Designing a minibinder against the arsenate reductase ArsC

The target was ArsC from Pseudomonadota, an enzyme that reduces arsenate to arsenite. The site was a largely helical surface bordered by loops and strands, and the binder was a helical protein of 76 residues. All structures and binding effects here were model predictions, and experiments might show otherwise.

Target sequence: MSDRVFNVLFLCKGNSARSIIAEAYLRSRNNSRLRAFSAGSTPLGYVQPLALDVLREAGVSTEGLRSKSWNEFSGPNAPVMDLVINLCEETRGEDCPSWPGRPATAYWAIPDPAAIKGTEIQKRVAYAHALTYLKRRADFLEHFSPEQLANLARHKYTGPSLDDDQGATA

Starting binder sequence: MSEEEREELEELLQLFESFQQLFFKAADSKEKRKKLEEKHKEFKKIYEESMKTDEDVDEFMDSAKEFAAESFDIIQ

Predicted complex (target, then binder):
């Protein structure tokens, strides 16, 4: 309610492809109520050239995109995140920093385009598919008001992927 | 529908289900959680019908948005 800007942090391991594309696309929407960030657990230190290519072909600005550590978002001067979205992590995030503000965490795993082996065309198709999946995820977020998303995020982050009542006893 | 579109429907279902877990955690009563489970079941039926028919992926996305919006209303 009082916080009209909803901060979303997209994570993957290298912060070189999927999380970069998600950050760039959501930023390109110019939604004054949403801000996108990205980071990696083990940043490669560069952005994949094909990620930049697919963004440019889609008319999405690549200015300021860089591969960076998720530790940049755990310090006292970091923006407070409302939602942290893991795009490529298979772990439960037990090595994650303690995020300021205790944001909600969601797992929106998508195929890793950088893992594709094959021709240049096959690799470019994989990056185009990743952009398509991330567009739909961003469109989903933009459908809801920042107040709706903030109400959801006020709860403690979700624990393990298992439901406390159902999955824990199996 | 194409094989590509089928994969996209599966991804959209997973997207909705990831939010369903957040909605469930945000629900502060058994009644709200029951309503959320009923919405989830209704949405899964729509997913199964979309997989059987030639429903457009964009129409399924609109359904996912509607069910998520209803879930936001339930947890308020």
């Amino acid at each position: 309610m009082s916080d009209r800007v909803f901060n979303v942090l997209f994570l993957c391991k290298g912060n070189s492809a999927r999380s970069i594309i998600a950050e760039a696309y959501l930023r390109s929407r110019n939604n004054s109520r949403l801000r996108a960030f990205s980071a990696g657990s083990t940043p490669l230190g560069y952005v994949q050239p094909l990620a930049l290519d697919v963004l440019r072909e889609a008319g999405v600005s690549t200015e300021g995109l860089r591969s960076k550590s998720w530790n940049e978002f755990s310090g006292p001067n970091a923006p407070v995140m409302d939602l942290v979205i893991n795009l490529c992590e298979e772990t439960r995030g037990e090595d994650c920093p303690s995020w300021p503000g205790r944001p909600a965490t969601a797992y929106w795993a998508i195929p890793d385009p950088a893992a594709i082996k094959g021709t240049e065309i096959q690799k470019r198709v994989a990056y185009a598919h990743a952009l398509t999946y991330l567009k739909r995820r961003a469109d989903f977020l933009e459908h809801f008001s920042p107040e709706q998303l903030a109400n959801l995020a006020r709860h403690k982050y979700t624990g393990p992927s298992l439901d406390d009542d159902q999955g824990a006893t199996a | 529908m194409s094989e590509e579109e089928r994969e996209e429907l599966e991804e959209l279902l997973q997207l909705f289900e990831s939010f369903q877990q957040l909605f469930f955690k945000a629900a502060d009563s058994k009644e709200k959680r029951k309503k959320l489970e009923e919405k989830h079941k209704e949405f899964k039926k729509i997913y199964e019908e979309s997989m059987k028919t030639d429903e457009d992926v964009d129409e399924f996305m609109d359904s996912a948005k509607e069910f998520a919006a209803e879930s936001f209303d339930i947890i308020q």

At the outset, binder helices 1 and 3 lay across the target's W108, F140, F144 and L152, with R136 and R137 to one side. Throughout, residues numbered up to 76 belong to the binder and higher numbers to the target. Each trial modified the current lead, the best design up to that point.

Trial 1. The substitutions were E7→M, L15→N and A69→Y. In helix 1, E7 had grazed the target's Y133 and L15 had rested against W108, R137 and F140; in helix 3, A69 had just reached F144. Once these were introduced, the design became a far weaker binder in the prediction. It had no reliable placement on the target. A polar amide probably suited the aromatic surroundings of position 15 poorly, though the other substitutions may have shared the blame.

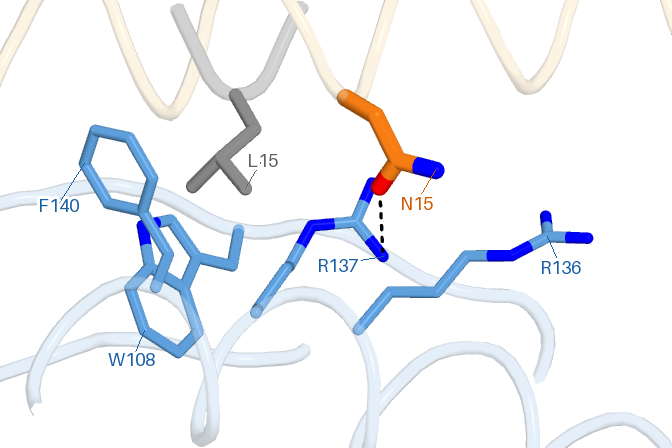
L15→N beside the target's W108, R136, R137 and F140, with the old side chain gray, the new one orange and target residues blue. These views use one predicted model apiece and draw its polar contacts as dashes; the text goes by what most predictions agree on, which may be fewer bonds.

Trial 2. F19→I and F72→M replaced two aromatic rings. F19 in helix 1 had contacted the target's W108, F140, L141 and L152, while F72 in helix 3 had met F144, Q148, L149 and L152. Adding this pair was expected to make binding much weaker. No dependable binding mode emerged. Both replacements were hydrophobic, suggesting that size and shape also mattered at one or both positions.

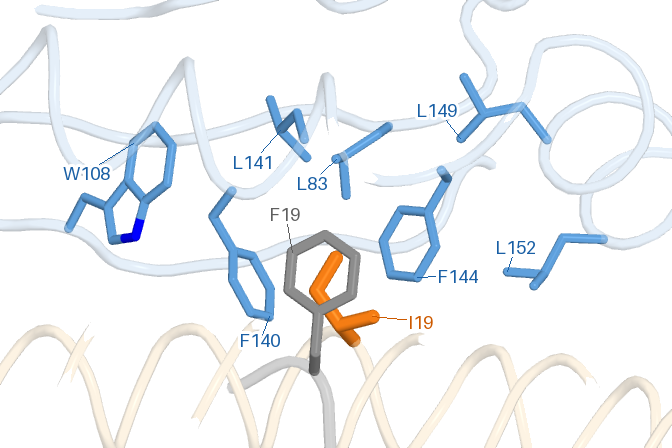
F19→I among target residues including W108, F140, L141 and L152.

Trial 3. D58→E lengthened an acidic side chain in helix 3 that had formed a salt bridge with the target's R136. Against the target, this made for a better predicted binder, which became the current lead. E58 kept no consistent hold on the target, but elsewhere A26 gained contact with L152, D28 with H155, and I75 with N151. The bridge was evidently dispensable, although the contacts did not explain how one extra methylene produced those distant gains.

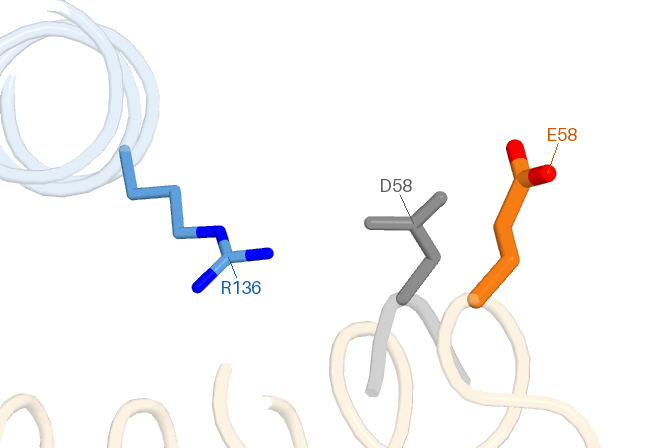
D58→E with the target's R136.

Trial 4. E8→R was combined with A64→Q. E8 in helix 1 had been salt-bridged to the target's R136, and A64 in helix 3 had sat against F140. Given these substitutions, predicted binding dropped sharply. Neither new residue engaged the target consistently, and M61 and K65 also lost F140. R8 may have been repelled by R136, or the longer glutamine may have pushed helix 3 off the aromatic ring.

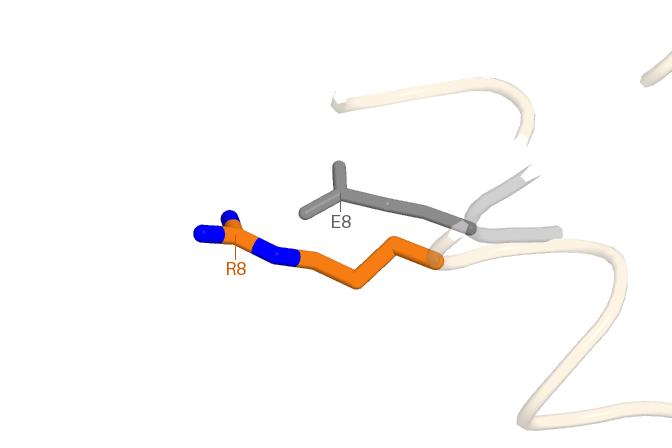
E8→R, with the earlier binder overlaid on the new pose.

Trial 5. This trial brought together L15→Q, A26→E and A69→K. L15 had lain against the target's R137 and F140, A26 in helix 1 against L152, and A69 at the very edge of F144. The variant was computed to be a much weaker binder than the current lead. It could not be positioned with any certainty. All the substitutions put polar or charged groups against hydrophobic surface, where shedding their water would probably have been costly.

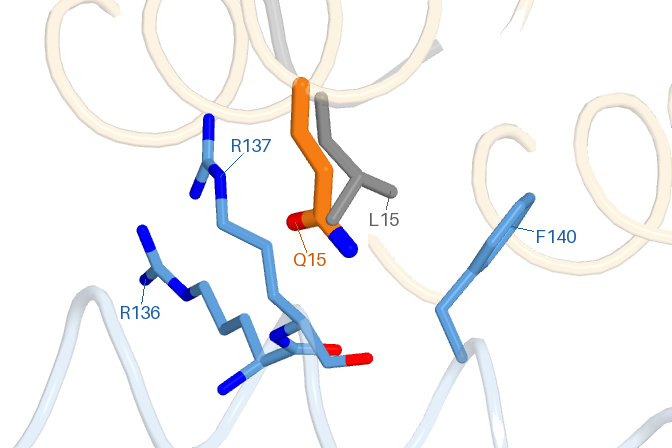
L15→Q near the target's R136, R137 and F140, with the variant overlaid on the earlier pose.

Trial 6. K30→E came with F72→L. K30 in helix 2 had only brushed the target's L162 and D164, whereas F72 had contacted F144, Q148, L149 and L152. The variant was predicted to bind more strongly and became the current lead. E30 had no lasting partner. L72 kept F144, Q148 and L152 and added a backbone hydrogen bond with N151. F19 and A69 settled against F144, and A69 made a backbone hydrogen bond with Q148, although the A26–L152 and D28–H155 contacts disappeared. The smaller leucine perhaps let helix 3 sit closer, but its effect was not separated from that of E30.

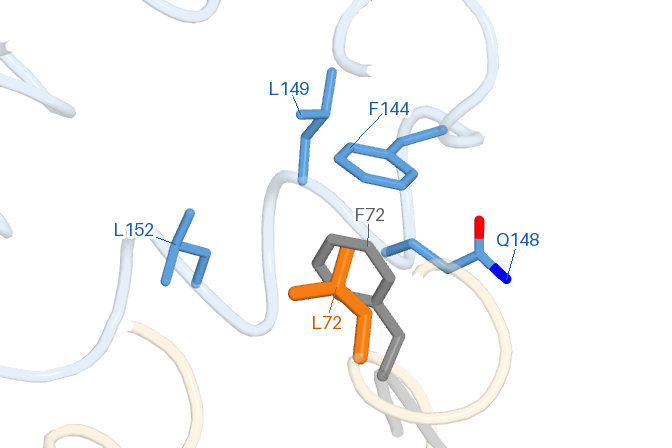
F72→L with the target's F144, Q148, L149 and L152.

Trial 7. The substitutions were F19→M and L72→I. F19 had spanned the target's W108, F140, L141 and F144, and L72 had touched F144, Q148 and L152 while bonding to N151. Once both were introduced, the design became a weaker binder in the model. M19 reached only W108 and F140, I72 lost regular contact, and the L22–L152 and I75–N151 contacts went too. Methionine probably covered less surface than the ring had, and isoleucine, branching nearer the backbone, may have fitted less well than leucine.

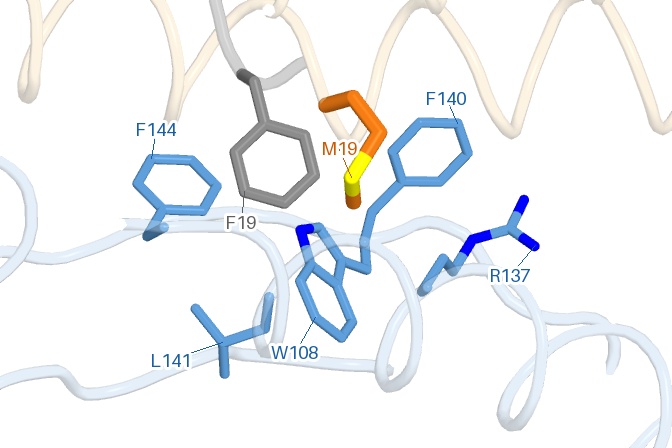
F19→M with the target's W108, R137, F140, L141 and F144.

Trial 8. L15→V, K65→V and A69→H were made together. L15 had contacted the target's R136, R137 and F140; K65 in helix 3 had lain along D139, F140 and H143; and A69 had met F144 and Q148. Adding these was expected to make binding little different, so the current lead stayed. In a shifted pose, V15 kept the leucine's partners, V65 kept F140 and H143, and H69 hydrogen-bonded to the backbone of H143. Q14 gained a backbone hydrogen bond with R137, while L22 lost L152. Gains and losses seemed to cancel.

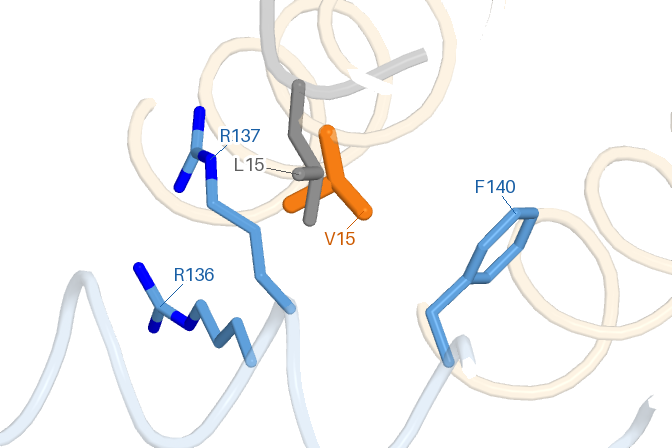
L15→V with the target's R136, R137 and F140.

Trial 9. E8→K, A26→K and L72→R each introduced a positive charge. E8 had paired with the target's R136, A26 had nestled against H155 and Y157 with a backbone hydrogen bond to H155, and L72 had occupied the F144 and L152 patch. Against the target, the set made for a far worse predicted binder. No trustworthy complex resulted. Plausible causes included repulsion from R136, crowding at position 26 and a charge placed on hydrophobic surface.

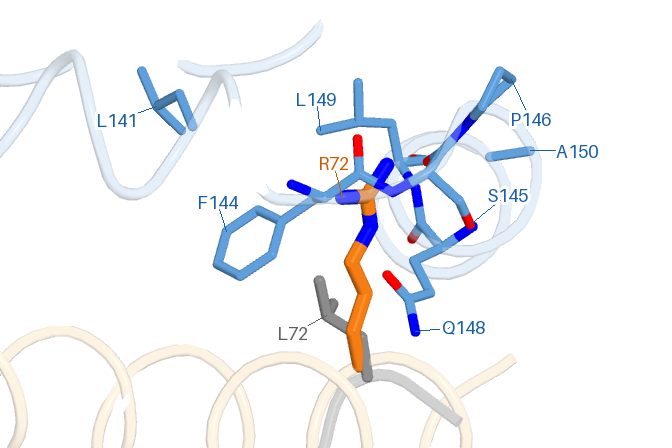
L72→R near target residues including F144, Q148 and L149, with the variant overlaid on the earlier pose.

Trial 10. F19→M was combined with A26→N and A69→E. F19 had sat among the target's W108, F140, L141 and F144, A26 against H155 and Y157, and A69 against F144 and Q148. Given these substitutions, modelled binding dropped steeply. The binder's position became uncertain. The fall exceeded that of trial 7, which also carried M19, hinting that larger polar groups fitted poorly at one or both alanine sites.

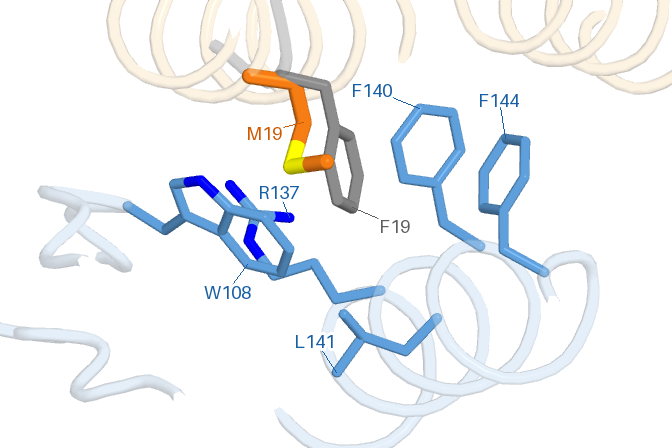
F19→M beside the target's W108, R137, F140, L141 and F144.

Trial 11. E8→Q, L15→F and S18→L all lay in helix 1. E8 had bridged to the target's R136, L15 had touched R136, R137 and F140, and S18 had hydrogen-bonded to W108. This variant was a far weaker predicted binder than the current lead. It found no convincing place on the target. Losing a charge pair and a hydrogen bond while adding bulk at position 15 could each have contributed.

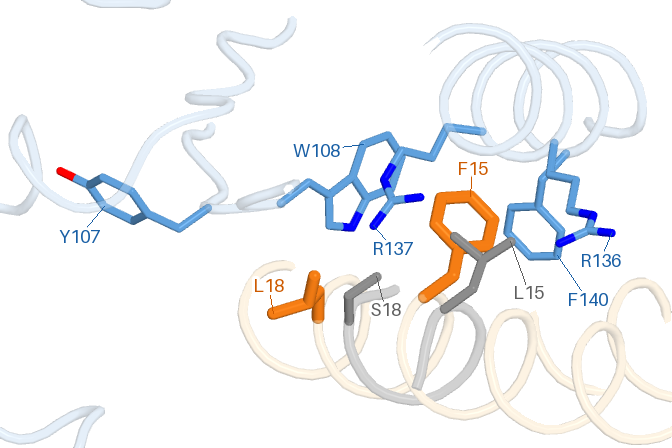
L15→F and S18→L with the target's Y107, W108, R136, R137 and F140.

Trial 12. A69→H was made alone. The alanine had rested on the target's F144 and formed a backbone hydrogen bond with Q148. The variant was computed to bind much less strongly than the current lead. H69 lay against H143 and hydrogen-bonded to it, but the pose moved, breaking the L22–L152 and A64–F140 contacts and the bond between L72 and N151. The larger ring probably displaced helix 3. Since trial 8 had tolerated H69, the valines at positions 15 and 65 may have offset its cost there.

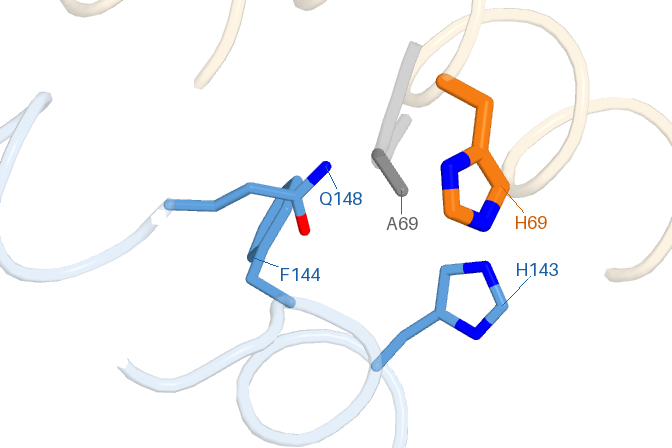
A69→H with the target's H143, F144 and Q148.

Trial 13. L22→F enlarged a helix 1 residue that had contacted the target's L83, A104 and L152. Once it was introduced, the design became neither a clearly tighter nor a clearly weaker predicted binder, and it was not kept. The pose shifted, placing F22 against L152, H155 and Y157. F19 gained Y157 but lost W108 and L141, and S18 lost its hydrogen bond to W108. The binder apparently traded one surface for another of similar value.

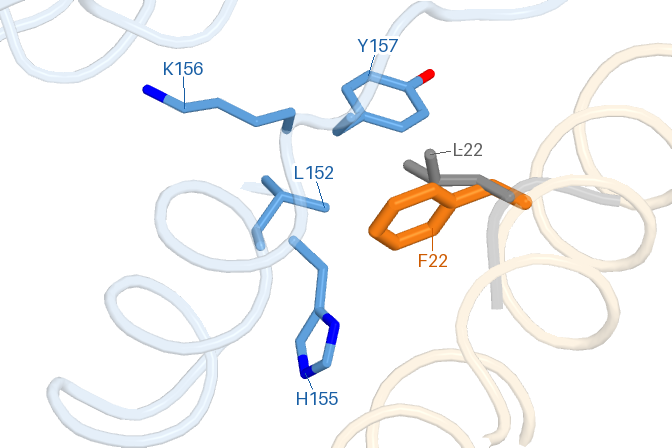
L22→F near the target's L152, H155, K156 and Y157, with the earlier binder overlaid on the new pose.

Trial 14. Q76→I altered the binder's last residue, which lay beyond helix 3 and touched the target's N151. Adding it was expected to make binding weaker. I76 still touched N151, but in the altered pose L72 and I75 both lost that partner. New contacts from E11 to R137 and from F24 to P160 and S161 did not make up the difference. Glutamine may simply have suited this polar edge better.

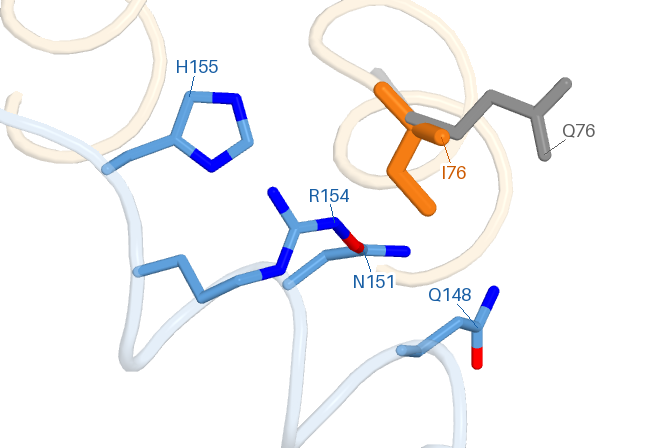
Q76→I with the target's Q148, N151, R154 and H155.

Trial 15. K25→N shortened a helix 1 side chain that had skimmed the target's Y157 and P160. Against the target, this made for an essentially unchanged binder in the prediction, and the current lead stayed. N25 made only faint contact with K156, G159 and L162. Neither residue seemed to contribute much in this setting.

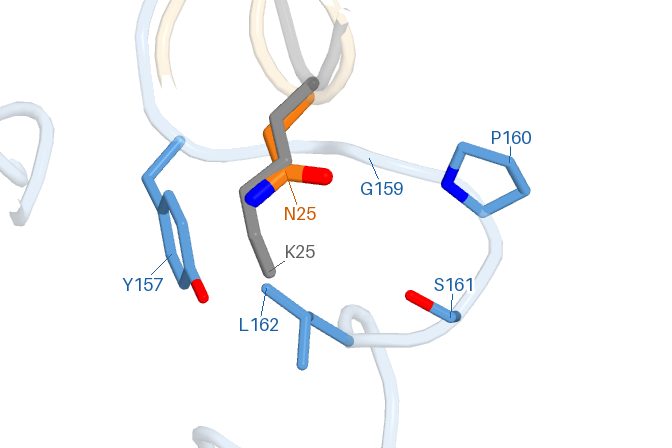
K25→N beside the target's Y157, G159, P160, S161 and L162.

Trial 16. E11→D, L15→V and S18→E ran along one face of helix 1. E11 had been salt-bridged to the target's R136, L15 had contacted R136, R137 and F140, and S18 had hydrogen-bonded to W108. Given these substitutions, predicted binding rose, and the variant became the current lead. D11 bridged to both R136 and R137, V15 sat against R137 and F140, and E18 lay along W108 while pairing with R137. F23 gained F144 and K25 bonded to the backbone of T105, while M61 lost R136 and F140. The acids probably complemented the arginines, with valine leaving them room, though no single substitution could be credited.

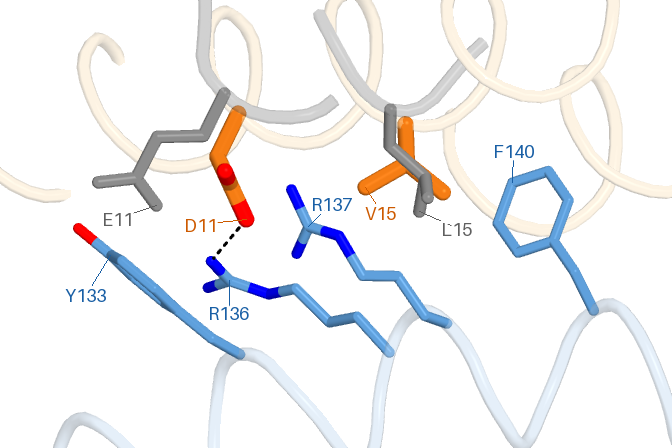
L15→V and E11→D with the target's Y133, R136, R137 and F140.

Trial 17. F24→Y in helix 1 was paired with D62→K in helix 3. Neither original residue had regularly touched the target. The variant was about equal to the current lead in computed binding and was not adopted. The new side chains also stayed clear of the target, although A26 lost its contact with H155. Positions outside the interface apparently tolerated an added hydroxyl and a reversed charge.

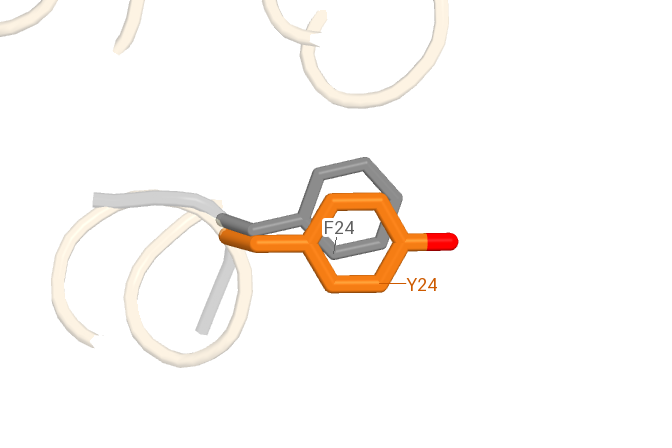
Close-up of F24→Y on the binder.

The best design overall came from trial 16 and carried E11→D, L15→V, S18→E, K30→E, D58→E and F72→L. Its interface was modelled with confidence, and its predicted binding far exceeded that of the starting design.

Final binder sequence: MSEEEREELEDLLQVFEEFQQLFFKAADSEEKRKKLEEKHKEFKKIYEESMKTDEDVEEFMDSAKEFAAESLDIIQ

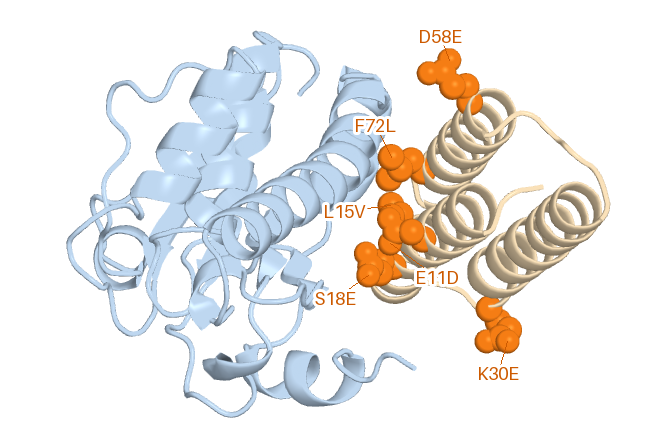
The final complex, with the target pale blue, the binder pale orange and the side chains that differ from the start as orange spheres.

The predictions favored a hydrophobic center with an acidic flank. At the center, binder F19 covered the target's W108, F140, L141 and F144, L22 met L83 and L152, and L72 met F144 and Q148. The best designs held an aromatic ring at 19 and leucine at 72. On the flank, acids at binder positions 8, 11 and 18 faced the target's R136 and R137, with a modest aliphatic residue, valine or leucine, at 15. Alanines at 26, 64 and 69 appeared to allow a close approach to the target's H155, F140 and F144 respectively, and glutamine was preferred to isoleucine at 76.

The predictions disfavored variants that removed the acid at 8, placed an amide or a large ring at 15, replaced F19, or enlarged those alanines. Most of that evidence came from combined substitutions, and only A69→H was tested alone, so these cautions applied more firmly to the combinations than to any one residue.